Student: The target is a nucleoside kinase from Bacillaceae, possibly just one domain of it.

Target sequence: MIITYPLFIVTGISGSGKSATSLELQKIMVDLNVNVFDMDLIVNDENYQQACDNWLKIAYYSAYSGRYTVLFGHVPDPYNIEICDHFPFFSPVHYLHLYCNDEARTERLTARGKWTEKSIEYMNALSEKLVLEAQTSSPPIPAIDTSFTSPSQVAKLIKTWILKNFPK

Starting antibody Fv: VH: QVQLLQSGAELVRPGSSVKISCKASGYTFTSRIIHWVKQRPGQGLEWIGQINPYNGVTHYNGNFRDKATLTADKSSSTAYMHLSSLTSEDSAVYFCARWDPFIDSGDYWGQGTLVTVSA VL: DIQMTQSPASLSVSVGETVTITCRASENKSFLLIWYQQKQGKSPQLLVYATKILADGVPSRFSGSGSGTQYSLKINSLQSEDFGSYYCQHDLSRLWTFGAGTKLEIK

Modelled complex:
Amino acid sequence: MIITYPLFIVTGISGSGKSATSLELQKIMVDLNVNVFDMDLIVNDENYQQACDNWLKIAYYSAYSGRYTVLFGHVPDPYNIEICDHFPFFSPVHYLHLYCNDEARTERLTARGKWTEKSIEYMNALSEKLVLEAQTSSPPIPAIDTSFTSPSQVAKLIKTWILKNFPK
Amino acid sequence: QVQLLQSGAELVRPGSSVKISCKASGYTFTSRIIHWVKQRPGQGLEWIGQINPYNGVTHYNGNFRDKATLTADKSSSTAYMHLSSLTSEDSAVYFCARWDPFIDSGDYWGQGTLVTVSA
Amino acid sequence: DIQMTQSPASLSVSVGETVTITCRASENKSFLLIWYQQKQGKSPQLLVYATKILADGVPSRFSGSGSGTQYSLKINSLQSEDFGSYYCQHDLSRLWTFGAGTKLEIK
């Protein structure tokens, strides 16, 4: 017997602005029963699937307290939140994609340090793939270009999207 | 240093089964997907399936669903492939390969295990 | 369900020539296409990932390109160590699909 509850997922790879946007979204969601989490906070290179399980458990127990959850992050194939034990609890699951142009991503990642030229080039290629996948999904996944839009303004767009998809 | 070390060559009879091992070292075994690939003599590469060693979840090429069973043992950092009901069509070299999510590709391959099915 | 048609199946060439190997997908999807090199009796080795990025240690005479349904691996000024088999691969949603391979032989 499964009680359904909505889940909100904002996808985006490194350099897409997801971390800054999640912090701004936290600020403007403070008066709502919504948790906003950045999945990267407990992820490292050696535990992608475990991190997915843990985030789904947190979202599951948050739902019992009457709080919705928004997860920010990208889970690389073939790791997947949809195979986690607690995923079937959630319905519907709403996806939104954050992206930016190659120039913005290169600037952001270069400024962080520790990113190699090849790893930035890979992230640029991955972004192009993910944007096309969002556009061709059935139904299409809405996407927000963060290249020229501040994190606070992107957060406002995400809040609008969340409120449109709240259950009534 | 990442290494995938496979078990040795197998000479087996038709109708029997074989279990091939792939021992991982130089990284956290549960952090990466392991794929298995078949190559018949003089032929191309054919994907068999994958296993996530963290939770044991598998995904198979439909052609191998009734032929291959993938398992993983966390305590020994070893992936296994069990092949059942062997025929001459199963004579091949079998490879294990690690999937690297930072480049979306098979970055390290085992040395291969030759399986020969002979009467 | 996406097939990868690789051509040519084999090619006999001399050192110093330029070679192009093609890989065609049966559907127009967003691929990060992968190329492997396999020497006789050895395991496959990663050559190109994300369609055009050379793996570490791969000489610059190799280049990958393509989009949509059409992908290519080019070898400029072929060297003796470049002979062997080449395979393209896509990784679409946990499914690996290989091209049939191209055997590159010394003329």

Where is the binding site?

Tutor: It spans loops around target Asp45 and Tyr79 and helical surfaces around target Gln50 and Tyr122. Numbering runs sequentially along each chain, with no antibody scheme. Every structure and binding outcome here comes from computational prediction, not measurement.

Student: What happens with heavy-chain N52Y + light-chain L54E?

Tutor: The variant performs on a par with the start in silico, so neither swap is kept. In CDR-H2, Asn52 only grazes target Gln49 and Tyr79, while tyrosine packs against Pro78 and Tyr79. Light-chain position 54 still hydrogen-bonds to target Lys118 through its backbone, which glutamate can do as well as leucine.

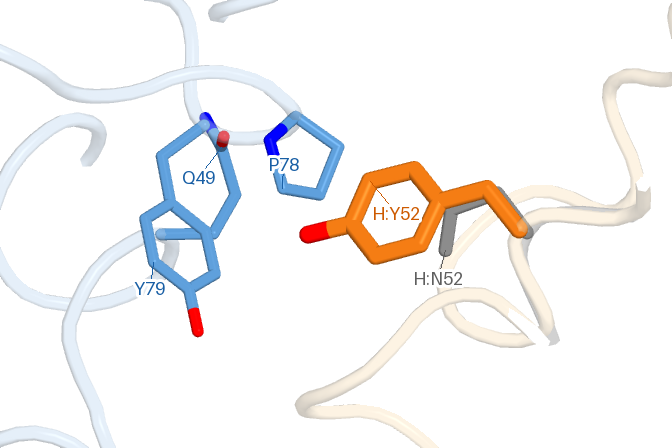
Heavy-chain N52Y near target Gln49, Pro78 and Tyr79, with the old binder overlaid on the new pose and the old side chain gray, the new orange and target residues blue. Only one of the repeated predictions is pictured each time, with dashes for its possible hydrogen bonds; a bond that most other predictions lack is treated as absent in the text.

Student: And heavy-chain D104F?

Tutor: It underperforms the start badly in silico and is dropped. Asp104, in CDR-H3, packs against target Tyr122 and hydrogen-bonds to it. With phenylalanine, no reliable binding arrangement emerges. A large nonpolar ring may fit poorly here, though there are no trustworthy contacts to confirm that.

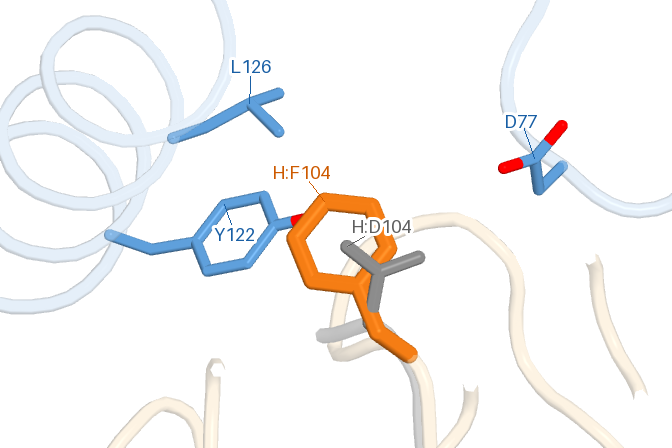
Heavy-chain D104F overlaid on the earlier pose, with target Asp77, Tyr122 and Leu126.

Student: What about heavy-chain R32S?

Tutor: This variant also underperforms by a wide margin in silico, so arginine stays. From CDR-H1, Arg32 hydrogen-bonds to the backbone of target Asp45, and the serine variant cannot be placed with confidence. Serine probably lacks the reach and positive charge that suit this acidic loop.

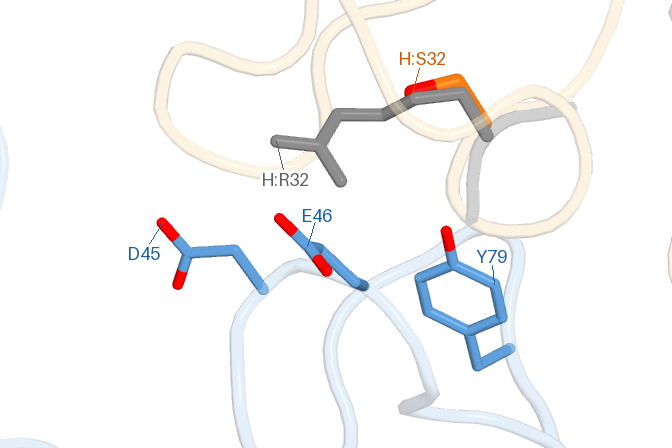
Heavy-chain R32S beside target Asp45, Glu46 and Tyr79.

Student: How does heavy-chain D104R + light-chain A55Q fare?

Tutor: In silico it underperforms the start and is set aside. Heavy-chain Arg104 gives up aspartate's contacts with target Tyr122 and forms a salt bridge with Asp77, but also comes close to the positive Lys129. Light-chain position 55 only brushes target Lys118 either way. Repulsion or bulk could outweigh the salt bridge, though the paired swaps leave the cause uncertain.

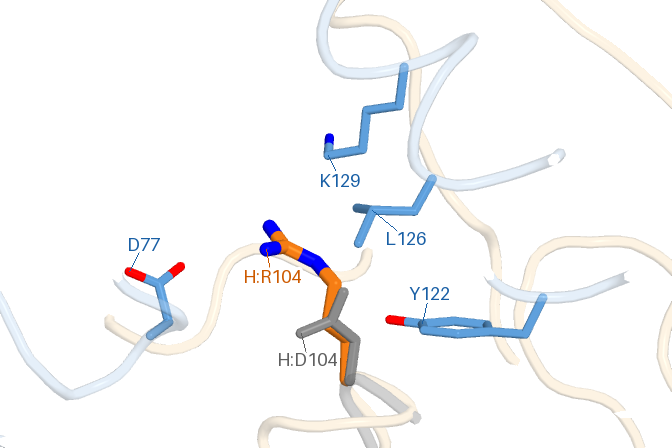
Heavy-chain D104R among target Asp77, Tyr122, Leu126 and Lys129.

Student: Suppose the light chain takes L32F + D56P?

Tutor: The pair heavily underperforms in silico, and the start stands. In CDR-L1, Leu32 lies against target Ala125, Leu126 and Lys129, and phenylalanine adds Tyr122. In CDR-L2, proline removes Asp56's salt bridge with target Lys118 and makes no lasting contact. The lost charge pair, a constrained backbone or a crowded ring could each contribute.

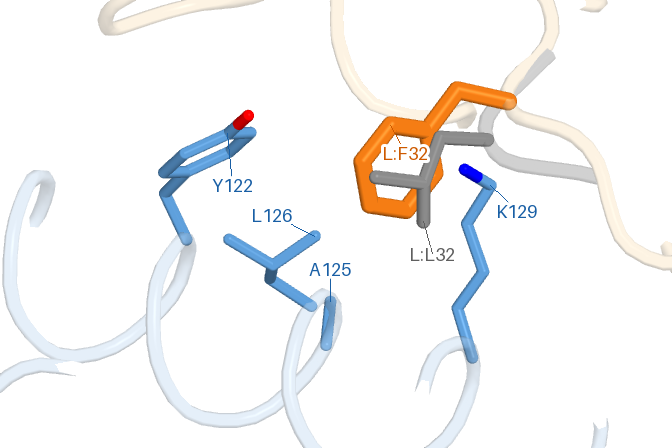
Light-chain L32F against target Tyr122, Ala125, Leu126 and Lys129.

Student: And heavy-chain W99Y + light-chain I53Y?

Tutor: That underperforms in silico too, and both swaps are discarded. In CDR-H3, Trp99 hydrogen-bonds to the backbone of target Asp77 and rests on Pro78; tyrosine just packs on Asp77. Light-chain Ile53 covers target Lys118, Glu121 and Tyr122, whereas tyrosine meets Glu121 and Ala125. The binder shifts, and heavy-chain Thr28 and Ser31 lose hydrogen bonds to the target, suggesting that one or both rings disturb the wider fit.

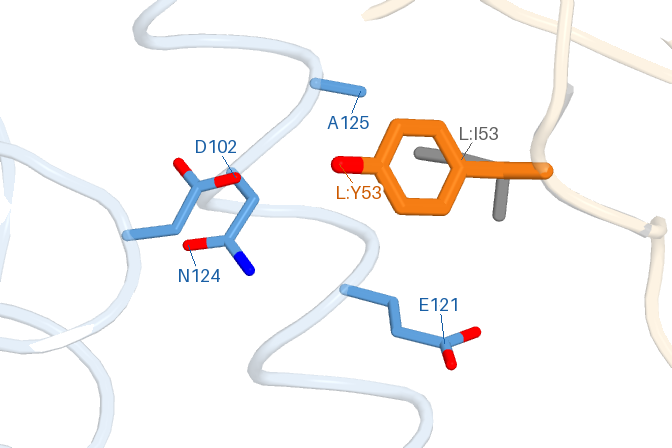
Light-chain I53Y near target Glu121, Asn124 and Ala125, with the old binder overlaid on the new pose.

Student: What does heavy-chain V57S do?

Tutor: It comes out level with the start in silico, so valine remains. Neither side chain maintains contact with the target from this CDR-H2 position, which probably explains why exchanging a small nonpolar group for a small polar one matters little.

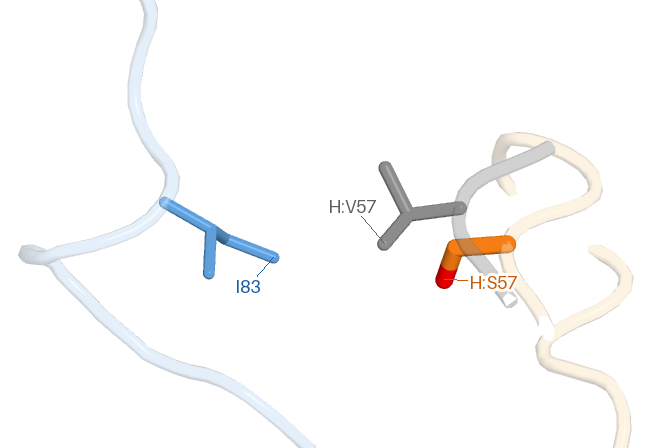
Heavy-chain V57S with target Ile83.

Student: And heavy-chain W99H?

Tutor: This variant outperforms the start in silico and becomes the best design so far. Histidine keeps the packing on target Pro78 but loses the bond to Asp77's backbone. Heavy-chain Thr28 and Asp104 lose hydrogen bonds too, and Asp104 now sits near the like-charged target Asp77. The contacts don't explain the gain; perhaps a smaller, more polar ring fits this spot more easily.

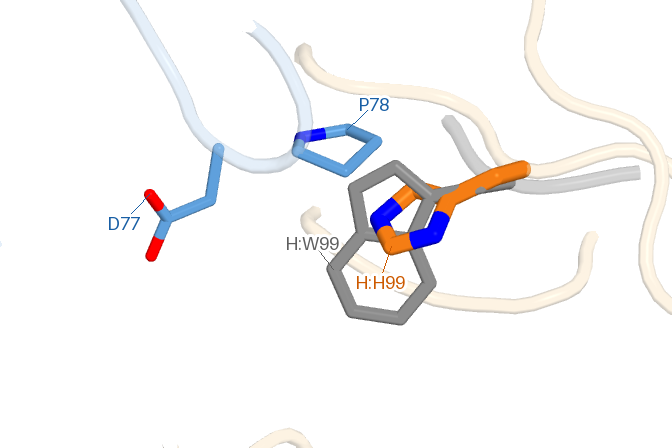
Heavy-chain W99H beside target Asp77 and Pro78.

Student: With histidine in place, what about light-chain L32P?

Tutor: It underperforms the best design so far in silico, so leucine stays. Leu32 now spans target Tyr122, Ala125, Leu126 and Lys129, while proline reaches only Ala125 and Lys129. Some heavy-chain packing is lost as well, despite new contacts elsewhere. Leucine's size and flexibility seem well matched to this helix face.

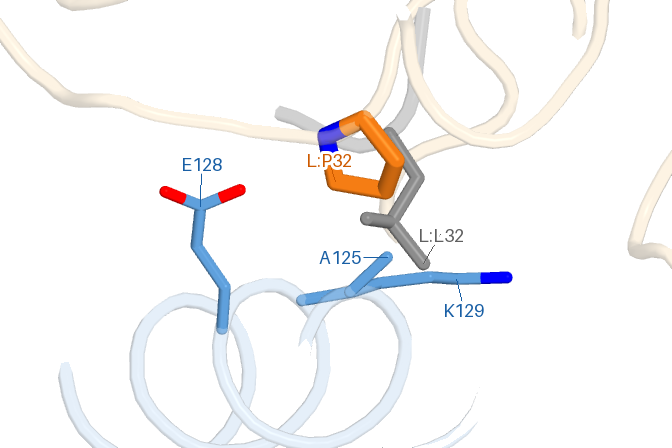
Light-chain L32P near target Ala125, Glu128 and Lys129, with the old binder overlaid on the new pose.

Student: How about heavy-chain I33L?

Tutor: The variant underperforms in silico and is not kept. In CDR-H1, Ile33 packs against target Pro78 and Tyr79, and leucine retains only Pro78. Heavy-chain Tyr54 also loses its packing on target Asp53. The two side chains are isomers, so shape is the likely issue: leucine branches farther from the backbone.

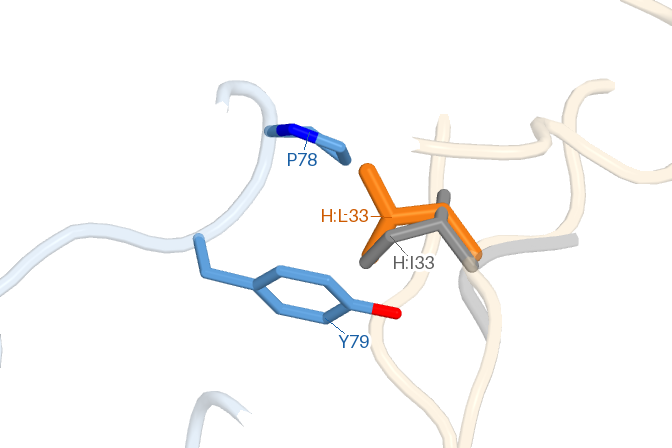
Heavy-chain I33L beside target Pro78 and Tyr79.

Student: What comes of heavy-chain V57Y + light-chain L92F?

Tutor: Together they outperform the best design so far in silico, and both are carried forward. Heavy-chain Val57 at most skims target Ile83, while the longer tyrosine packs against it. Light-chain position 92, in CDR-L3, has no stable target contact before or after. Covering the hydrophobic Ile83 is a plausible benefit, but neither swap is tested alone.

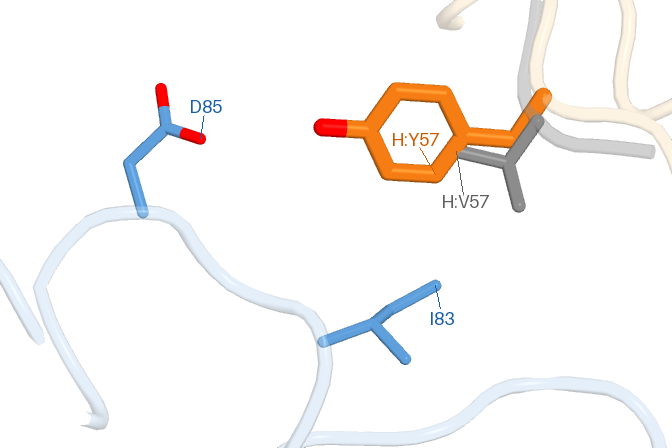
Heavy-chain V57Y near target Ile83 and Asp85.

Student: And heavy-chain D104S on that design?

Tutor: It roughly ties in silico, so aspartate is retained. At this stage Asp104 forms a salt bridge with target Lys129 but lies near the negative Asp77. Serine gives up both interactions and only grazes Asp77, while heavy-chain Phe102 and Ile103 gain contacts with target Tyr122. The losses and gains may cancel.

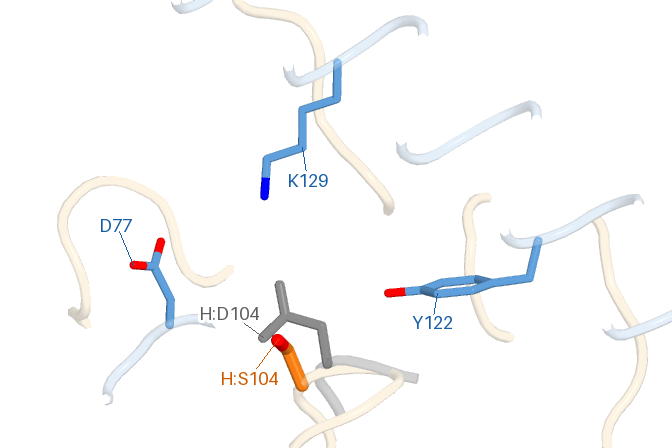
Heavy-chain D104S among target Asp77, Tyr122 and Lys129.

Student: What about heavy-chain H99W + light-chain S30K?

Tutor: In silico, the combination underperforms the best design so far and is dropped. Heavy-chain position 99 packs on target Pro78 with either ring. Light-chain Ser30 touches target Leu132; lysine adds packing on Glu128 and Lys129 and a salt bridge with Glu128. Since histidine did better than tryptophan earlier, the reversal may be responsible, leaving lysine's own effect unknown.

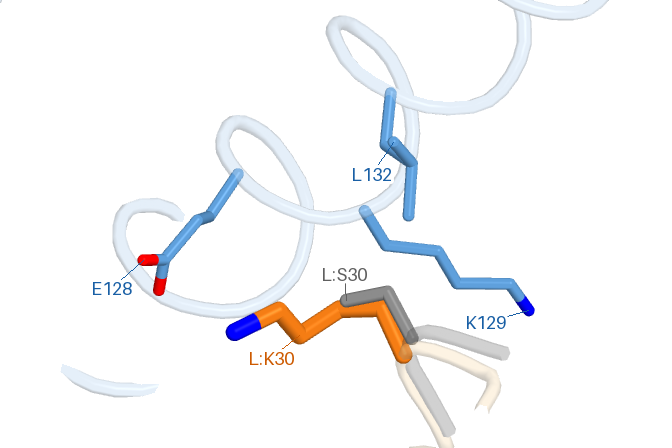
Light-chain S30K against target Glu128, Lys129 and Leu132.

Student: And heavy-chain Y54R?

Tutor: It underperforms severely in silico, so tyrosine stays. From CDR-H2, Tyr54 lies across target Gln49 and Gln50 and hydrogen-bonds to Asp53. Arginine keeps only the Gln50 contact, forming no salt bridge with Asp53 despite its charge. A flat ring tipped with a hydroxyl appears to suit this polar helix much better.

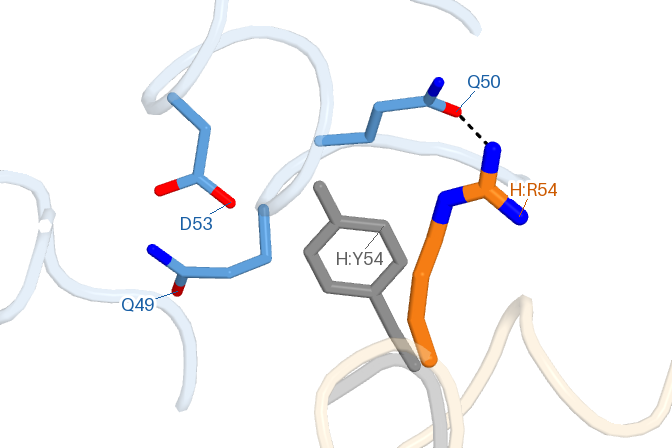
Heavy-chain Y54R beside target Gln49, Gln50 and Asp53.

Student: What happens with heavy-chain S31G + I33V?

Tutor: This pair outperforms the best design so far in silico and takes its place. Gly31 preserves serine's backbone hydrogen bond to target Tyr79. Val33 keeps Pro78 but loses the Tyr79 packing, as leucine did, so that loss alone is unlikely to explain leucine's result. Valine shares isoleucine's branching near the backbone, and glycine may let the loop settle, but the contacts don't reveal which swap helps.

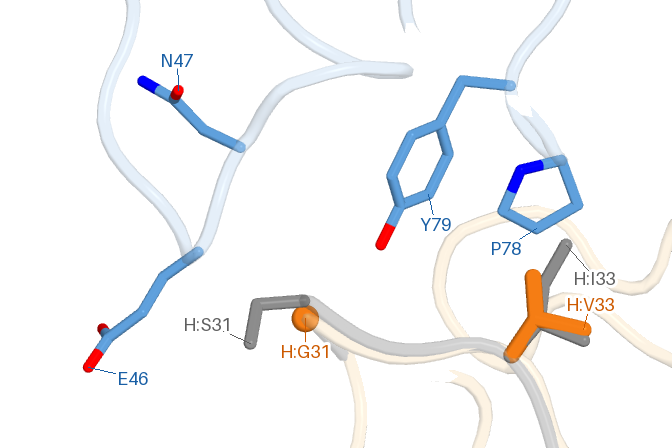
Heavy-chain S31G + I33V near target Glu46, Asn47, Pro78 and Tyr79.

Student: And heavy-chain D104S + G106L?

Tutor: The variant about matches the best design so far in silico, and neither swap is adopted. Ser104 removes the like-charge pairing with target Asp77 and only brushes Tyr122. Position 106, also in CDR-H3, makes no sustained target contact as glycine or leucine. Again, serine seems tolerated without bringing an advantage.

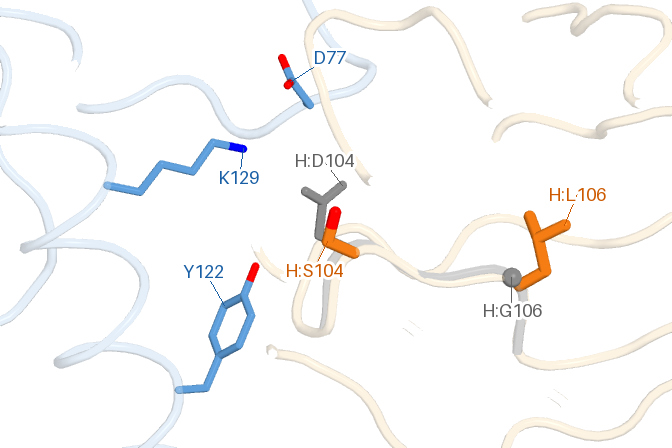
Heavy-chain D104S + G106L with target Asp77, Tyr122 and Lys129.

Student: Which design is best overall?

Tutor: The one with heavy-chain S31G + I33V + V57Y + W99H and light-chain L92F. It far outperforms the start in silico, and its interface is predicted with confidence.

Final sequence: VH: QVQLLQSGAELVRPGSSVKISCKASGYTFTGRVIHWVKQRPGQGLEWIGQINPYNGYTHYNGNFRDKATLTADKSSSTAYMHLSSLTSEDSAVYFCARHDPFIDSGDYWGQGTLVTVSA VL: DIQMTQSPASLSVSVGETVTITCRASENKSFLLIWYQQKQGKSPQLLVYATKILADGVPSRFSGSGSGTQYSLKINSLQSEDFGSYYCQHDFSRLWTFGAGTKLEIK

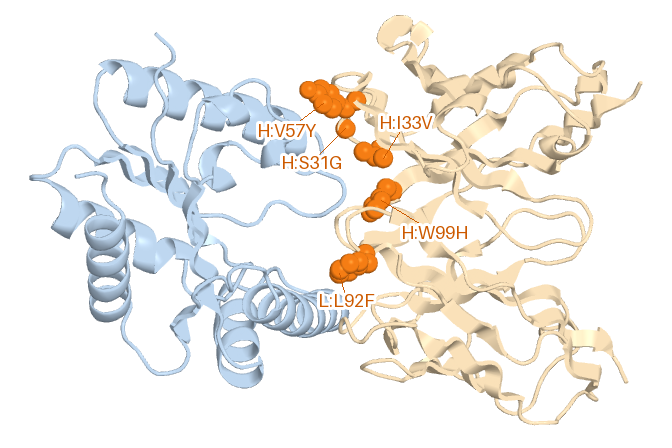
The whole final complex, with the target pale blue, the binder pale orange and side chains that differ from the start as orange spheres.

Student: So what does this target want from a binder?

Tutor: The predictions most clearly favor heavy-chain Arg32, which ends up in a salt bridge with target Asp45, and heavy-chain Tyr54 against target Gln49, Gln50 and Asp53. At target Pro78, they favor compact partners: histidine at heavy-chain 99 and valine or isoleucine at 33. Heavy-chain Gly31 bonds to target Tyr79 through its backbone, and Tyr57 covers target Ile83, though both arrived in paired swaps.

Along the helix carrying target Tyr122, they favor retaining nonpolar light-chain Leu32 and Ile53, with Asp56 opposite target Lys118. Heavy-chain Pro101 and Phe102 add packing, and light-chain Arg94 pairs with target Asp77, but those positions were never varied.

The predictions argue against bulky side chains at heavy-chain 104, where small polar ones suffice, and against serine at heavy-chain 32, leucine at heavy-chain 33, arginine at heavy-chain 54 and proline at light-chain 32. Across this site, they appear to reward a fitting shape more than added contacts or salt bridges.